Engineer: What surface of the target does this binder cover?

Analyst: It covers a short helix, the loops nearby and part of a strand on a bacterial pyridoxamine 5'-phosphate oxidase N-terminal domain-containing protein. All the structures and binding changes here are computed predictions, not observations.

Engineer: The target sequence is MRLKKPLERLFERERVCRVATAGLRGMPHLVPVCQVVAEGKIYFASGNDGRKALNLAANPRIAVTIDLYSDDWTHVKGVMVQGRARLHASGPRFRKIRALLYRKYPQYPREAALDESDSVVVEVTPTRVFTWGLGEPP

The starting design, a 72-residue minibinder, is NEIEEEKEETKEEIKLWTFFIKVAKRKIQKLLKNGDPKSIEDVEDLADYLLYLKVFKSKRKKAIKKLEKLSQ

Predicted structure:
Amino acid sequence: MRLKKPLERLFERERVCRVATAGLRGMPHLVPVCQVVAEGKIYFASGNDGRKALNLAANPRIAVTIDLYSDDWTHVKGVMVQGRARLHASGPRFRKIRALLYRKYPQYPREAALDESDSVVVEVTPTRVFTWGLGEPP
Amino acid sequence: NEIEEEKEETKEEIKLWTFFIKVAKRKIQKLLKNGDPKSIEDVEDLADYLLYLKVFKSKRKKAIKKLEKLSQ
Repeated sequence: MRLKKPLERLFERERVCRVATAGLRGMPHLVPVCQVVAEGKIYFASGNDGRKALNLAANPRIAVTIDLYSDDWTHVKGVMVQGRARLHASGPRFRKIRALLYRKYPQYPREAALDESDSVVVEVTPTRVFTWGLGEPP
Repeated sequence: NEIEEEKEETKEEIKLWTFFIKVAKRKIQKLLKNGDPKSIEDVEDLADYLLYLKVFKSKRKKAIKKLEKLSQ
């Protein structure tokens, strides 16, 4: 499935999301990533030796969340996306998403360049979406 | 065309599994650098990486056979 437009805008606006992965033995791994959105899918990059990349190569199931905390608990809101990951180590999809990441995060080309020899792009296709607090604006 | 596109996708898949085989091997070597793992967590990590390596090698072997078949 594809993210609906309001959720695409949320993931594009927010600077980080949290991704949960697990390998074949099931130990959870949960870390922040810098994401972009394209064609209703969530994308992020990973270094070549990261646990999340190894987990997803062996087990493509992933969950992604953004939370917007408020001290007024009637205004807490967020989203959790369950999906499947596809990894791109090279090719047109890698280059397209690298360009989007470099546009959203100019820090990438200077501080953490994404090269086809040592990085992967993770493509998250949503399968289920859960939201809280996003139905009506205040 | 379709066969050439499938060949290129399969070559990319082989590169992907080759990359992850190298990563898994490096992780295993790091965990074993100073002998046997010292903690339960390191033993569990080692078990994961050994399983990953086996899975990645199997996937690469299948992709290599697929490319050979497409090239006949």

How do they fit together?

Analyst: The binder's first helix lies against the target's helix around L54 and reaches the strand at L87. Its second helix runs past the target's L24, R25 and R51 toward A58. We call the best design so far the template, and each mutant is made from it and compared with it.

Engineer: The binder's D45, in the second helix, forms a salt bridge with the target's R51. Does predicted binding survive D to W at position 45 intact?

Analyst: Yes, essentially intact, and the template stays. The tryptophan packs against R51, a contact that may make up for the lost charge pair.

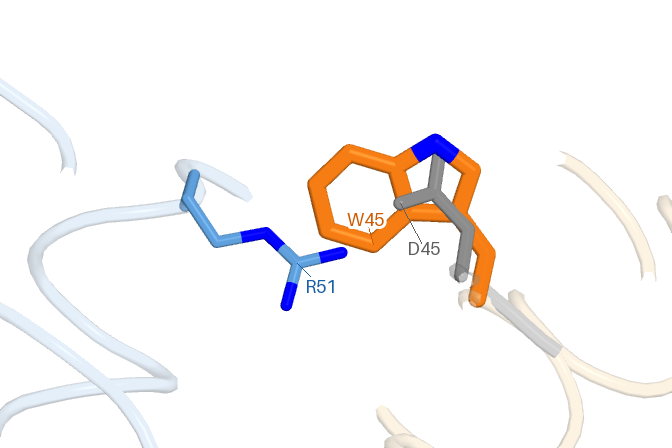
D to W at binder position 45 beside the target's R51, with the old side chain gray, the new one orange and target residues blue. In every panel, a dashed line is a polar contact in that particular model; the text goes by what most predictions agree on, which may be fewer bonds.

Engineer: Next door, the binder's E44 makes a backbone hydrogen bond with the target's R25. Compare E to D at position 44 with the template: which is predicted to bind more tightly?

Analyst: The mutant, which becomes the template. D44 keeps the hydrogen bond and adds a salt bridge to R25. The shorter side chain probably puts its carboxylate in a better place to meet the arginine.

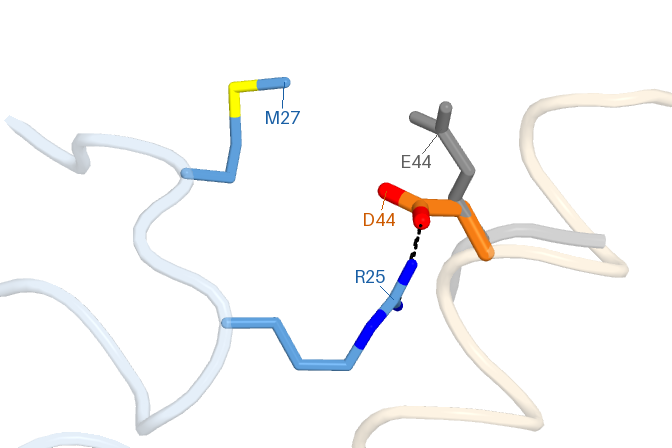
E to D at binder position 44, with the target's R25 and M27.

Engineer: The binder's A47, a turn further along, rests against the target's R25. Any predicted binding penalty from A to G at position 47?

Analyst: None, and no bonus either, so alanine stays. Glycine only grazes R25. The binder's L16 also loses the target's L87, and its K27 stops packing against the target's D49. These contacts seem to contribute little.

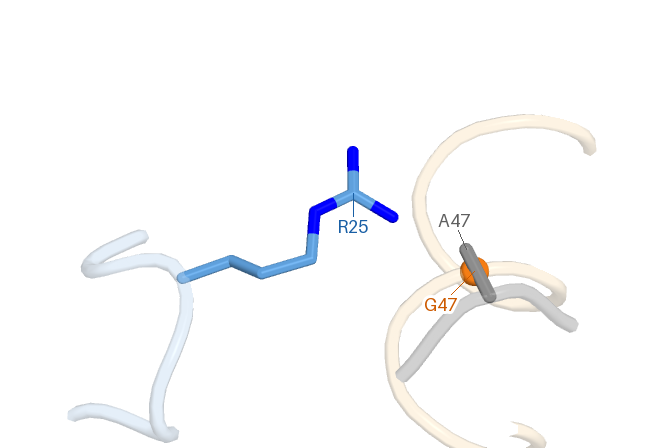
A to G at binder position 47, with the target's R25.

Engineer: The binder's Y52, in the second helix, packs against the target's G23, L54 and A58 and hydrogen bonds to its N55. Does Y to F at position 52 damage the modelled interface?

Analyst: No, it is predicted to help binding, and F52 joins the template. The ring keeps the same packing partners, while the bond to N55 goes, as does the touch of the binder's K27 on the target's L54. Perhaps the hydroxyl costs more to strip of water than its hydrogen bond repays.

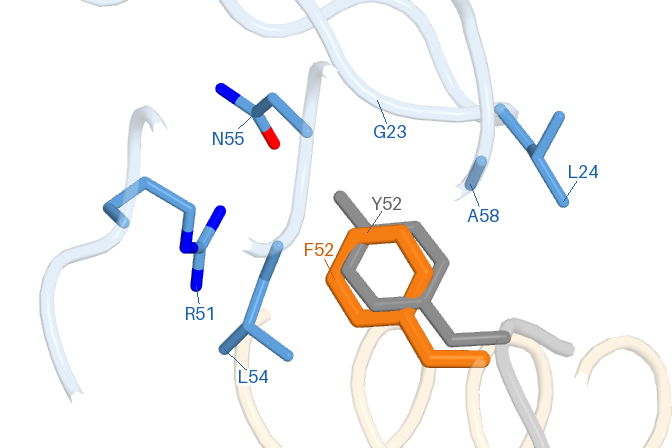
Y to F at binder position 52, with the target's G23, L54, N55 and A58.

Engineer: The binder's D48, in the same helix, makes salt bridges with the target's R25 and R51. Does D to S at position 48 reduce the predicted affinity?

Analyst: Yes, it drops sharply, so we keep aspartate. Serine offers only a hydrogen bond to R25, and the binder's D44 loses its backbone bond to that residue. A small neutral group presumably cannot replace a negative charge between the arginines.

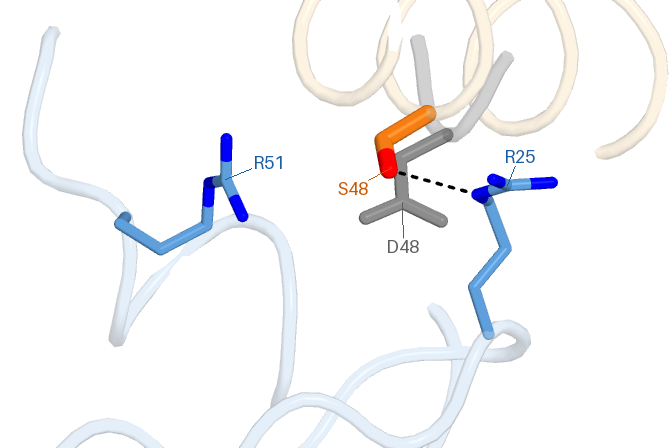
D to S at binder position 48, with the target's R25 and R51.

Engineer: The template's F52 lies against the target's G23, L54 and A58. Does F to L at position 52 improve or worsen predicted binding?

Analyst: It worsens it greatly, and F52 remains. Leucine just brushes the target's L24, L54 and A58, although the binder's K27 regains L54. Being nonpolar is apparently not enough here: the site seems to need a ring's reach and flat face.

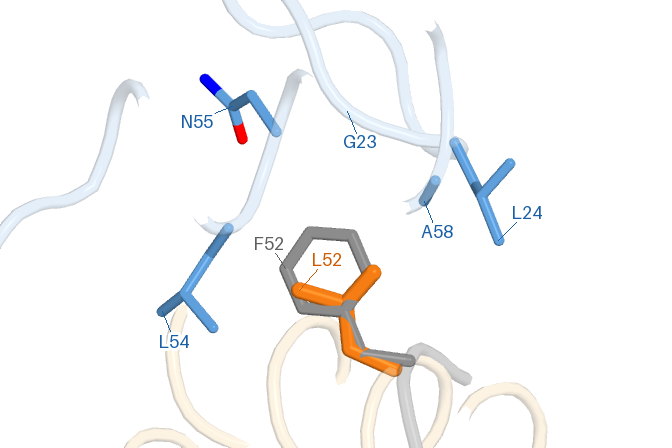
F to L at binder position 52, with the target's G23, L24, L54 and A58.

Engineer: In the first helix, the binder's E12 hydrogen bonds to the target's loop residue S90. Does modelled binding come through E to Y at position 12?

Analyst: Yes, about unchanged, so the template stands. Tyrosine bonds instead to the backbone of the target's L87 and A89, and the binder's F20 slips off the target's L54. It looks like an even trade at the edge of the site.

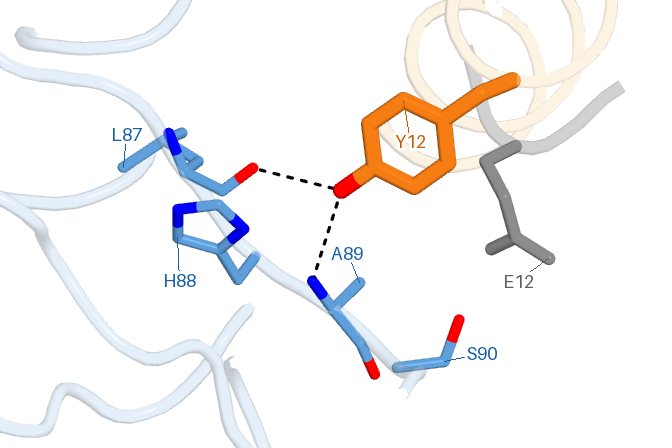
E to Y at binder position 12, with the target's L87, A89 and S90.

Engineer: The binder's F56, in the second helix, covers the target's L54, A57 and A58. Which is predicted to bind more tightly, the template or the mutant with F to L at position 56?

Analyst: The template, which we keep. Of those partners, leucine holds only A57. The binder's K59 picks up A58, but its V23 loses L54. The smaller side chain likely leaves this nonpolar face of the target's helix poorly covered.

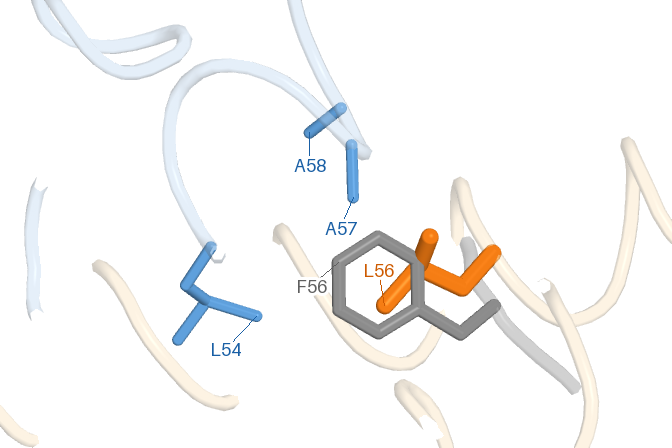
F to L at binder position 56, with the target's L54, A57 and A58.

Engineer: The binder's L51, midway along the second helix, packs against the target's loop at L24 and R25. Is a binding penalty expected from L to M at position 51?

Analyst: No, and no gain is predicted either, so leucine stays. Methionine touches the same residues and probably supplies a similar nonpolar surface.

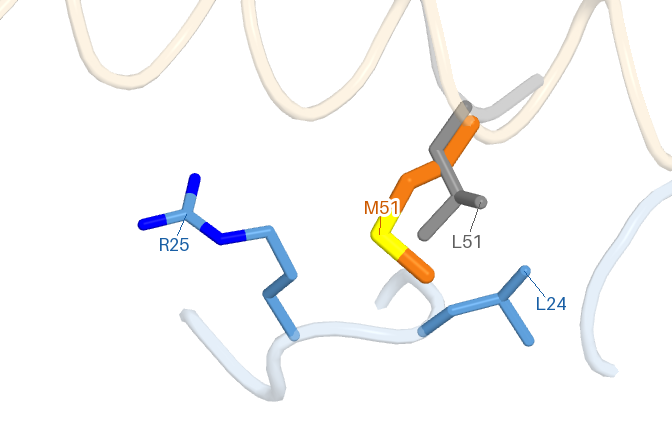
L to M at binder position 51, with the target's L24 and R25.

Engineer: Back to the binder's D48, paired with the target's R25 and R51. Can you tell me whether D to H at position 48 harms the modelled interface?

Analyst: Yes, predicted binding suffers badly, and D48 is retained. The histidine's placement is too uncertain to describe its contacts. It is bulkier and lacks the negative charge, which would plausibly suit the arginines poorly.

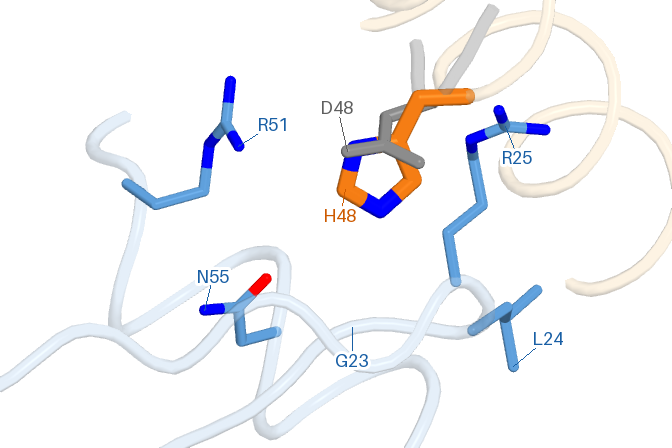
D to H at binder position 48, with the target's R25 and R51 and nearby G23, L24 and N55.

Engineer: Take the binder's F56 again, lying on the target's L54, A57 and A58. Does F to Y at position 56 lower the computed affinity?

Analyst: No, predicted affinity rises, and Y56 enters the template. Tyrosine keeps that packing and adds a hydrogen bond to the backbone of L54. Elsewhere, the binder's R26 gains a salt bridge with the target's D49, and its Y49 leaves the target's L54. The likely advantage is a ring's coverage plus a well-placed hydroxyl, though the new salt bridge may contribute.

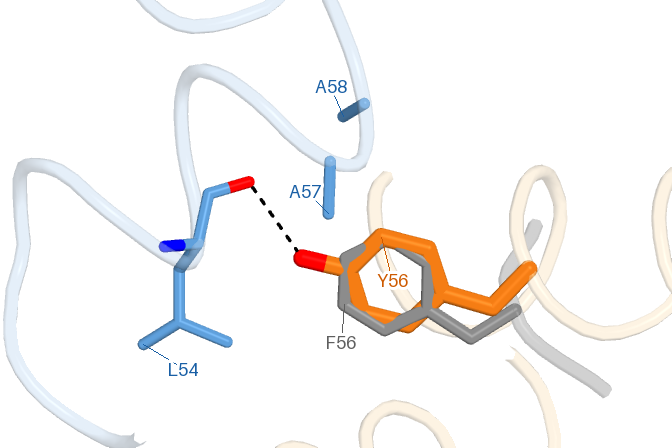
F to Y at binder position 56, with the target's L54, A57 and A58.

Engineer: The binder's D48 still bridges the target's R25 and R51. Is D to Q at position 48 predicted to improve or worsen binding?

Analyst: To worsen it by a large margin, so the template is unchanged. Glutamine packs against the target's G23 and R25 and hydrogen bonds to the backbone of L24 and R25. The salt bridges vanish, the binder's D44 loses its backbone bond to R25, and nearby packing shifts. With serine, histidine and glutamine all faring poorly, the missing charge is the likeliest cause.

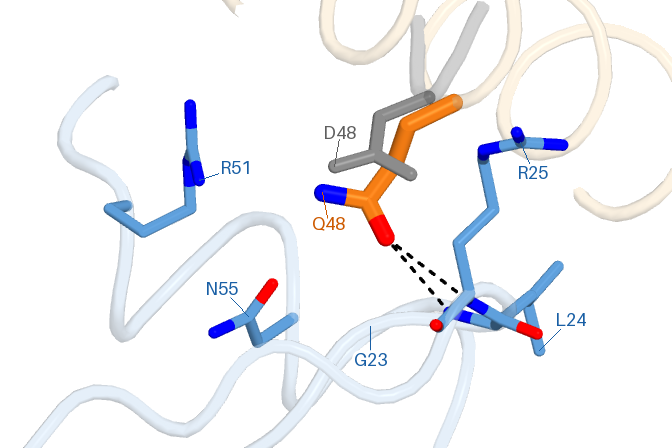
D to Q at binder position 48, with the target's G23, L24, R25 and R51.

Engineer: The binder's L51 sits on the target's L24 and R25. Does predicted binding survive L to K at position 51?

Analyst: Yes, at about the same level, and we stay with leucine. Lysine packs against the same residues, and the binder's F52 gains contact with L24. As with methionine, a stretch of carbon chain seems sufficient, and the positive tip can presumably point into water.

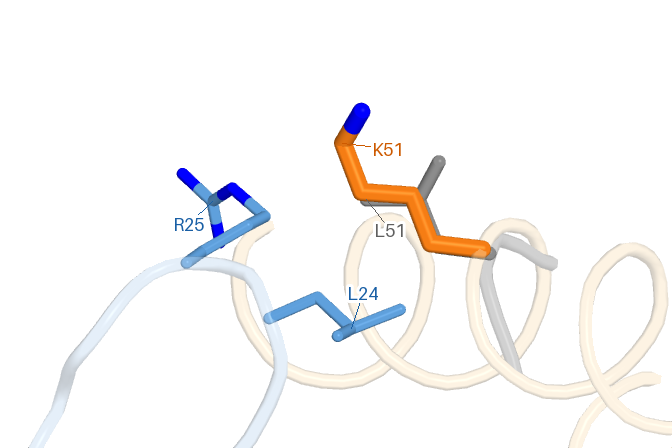
L to K at binder position 51, with the target's L24 and R25.

Engineer: Late in the second helix, the binder's K59 hardly reaches the target's A57. Compare K to R at position 59 with the template: which has the tighter predicted binding?

Analyst: Neither; they look equivalent, so K59 stays. Arginine hydrogen bonds to the backbone of the target's A57 and A58 and packs against A58. The binder's Y49 and F52 gain some packing, while its Y56 stops packing on the target's L54. Bonds at this rim may be little better than bonds to water.

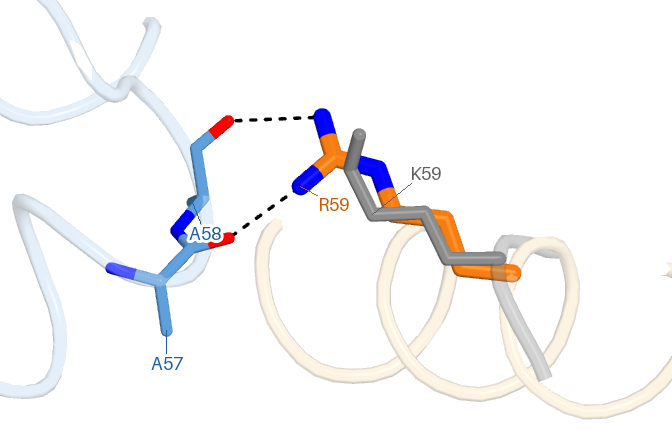
K to R at binder position 59, with the target's A57 and A58.

Engineer: The template's D44 has a backbone hydrogen bond and a salt bridge with the target's R25. Any computed binding penalty from D to M at position 44?

Analyst: Yes, there is a predicted penalty, and D44 is kept. Methionine preserves the backbone bond but only packs against R25. Like the original glutamate, it makes no salt bridge, which suggests that this pairing is aspartate's advantage.

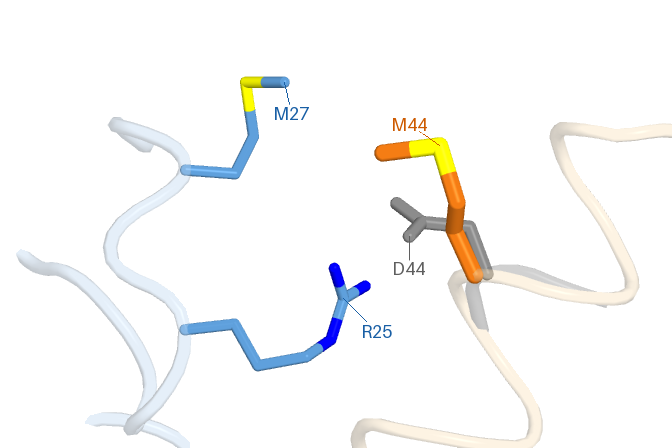
D to M at binder position 44, with the target's R25 and M27.

Engineer: The binder's D45 still pairs with the target's R51. Would D to Y at position 45 damage the modelled interface?

Analyst: Yes, binding is predicted to weaken, so aspartate remains. Tyrosine trades the salt bridge for packing on R51. Tryptophan makes the same trade on the starting design with no predicted cost, so lost charge cannot be the whole story. The contacts don't explain the difference.

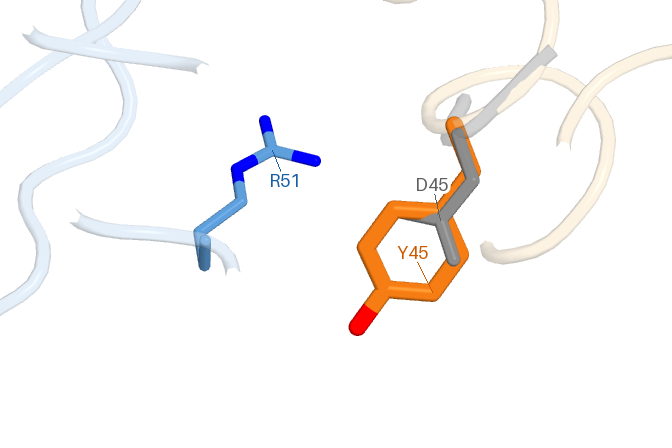
D to Y at binder position 45, with the target's R51.

Engineer: In the first helix, the binder's F20 packs against the target's A53, L54, A57 and L87. Does F to V at position 20 reduce the expected affinity?

Analyst: No, predicted affinity holds about steady, and the template keeps F20. Valine still touches L54 and A57. The binder's L16 and F19 gain packing, while its V23, A47 and V55 lose some. Those gains may offset the missing ring, but the contacts don't settle it.

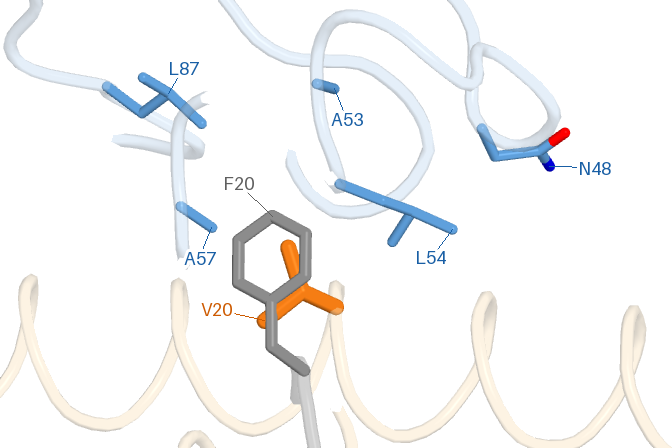
F to V at binder position 20, with the target's A53, L54, A57 and L87.

Engineer: Which design comes out best overall?

Analyst: The one carrying E to D at position 44, Y to F at position 52 and F to Y at position 56. It is predicted to bind far better than the starting design, with a confidently modelled interface. Its sequence is NEIEEEKEETKEEIKLWTFFIKVAKRKIQKLLKNGDPKSIEDVDDLADYLLFLKVYKSKRKKAIKKLEKLSQ

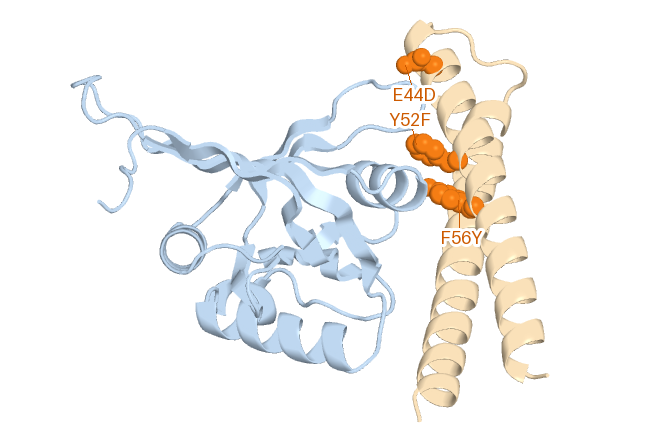
The whole final complex, with the target pale blue, the binder pale orange and the side chains that differ from the start as orange spheres.

Engineer: So what does this target want from a binder?

Analyst: The predictions favor a second helix that presents acids to the target's R25 and R51 and aromatic rings to the patch around its L54 and A58. On the binder, that means aspartate at 48 above all, aspartate at 44, phenylalanine at 52, and tyrosine at 56, where the hydroxyl finds a backbone partner.

They argue against giving up the charge at 48, shrinking either ring to leucine, or placing methionine at 44 or tyrosine at 45. Binder positions 12, 20, 47, 51 and 59 tolerate the mutations tried, with no predicted gain even where new hydrogen bonds appear.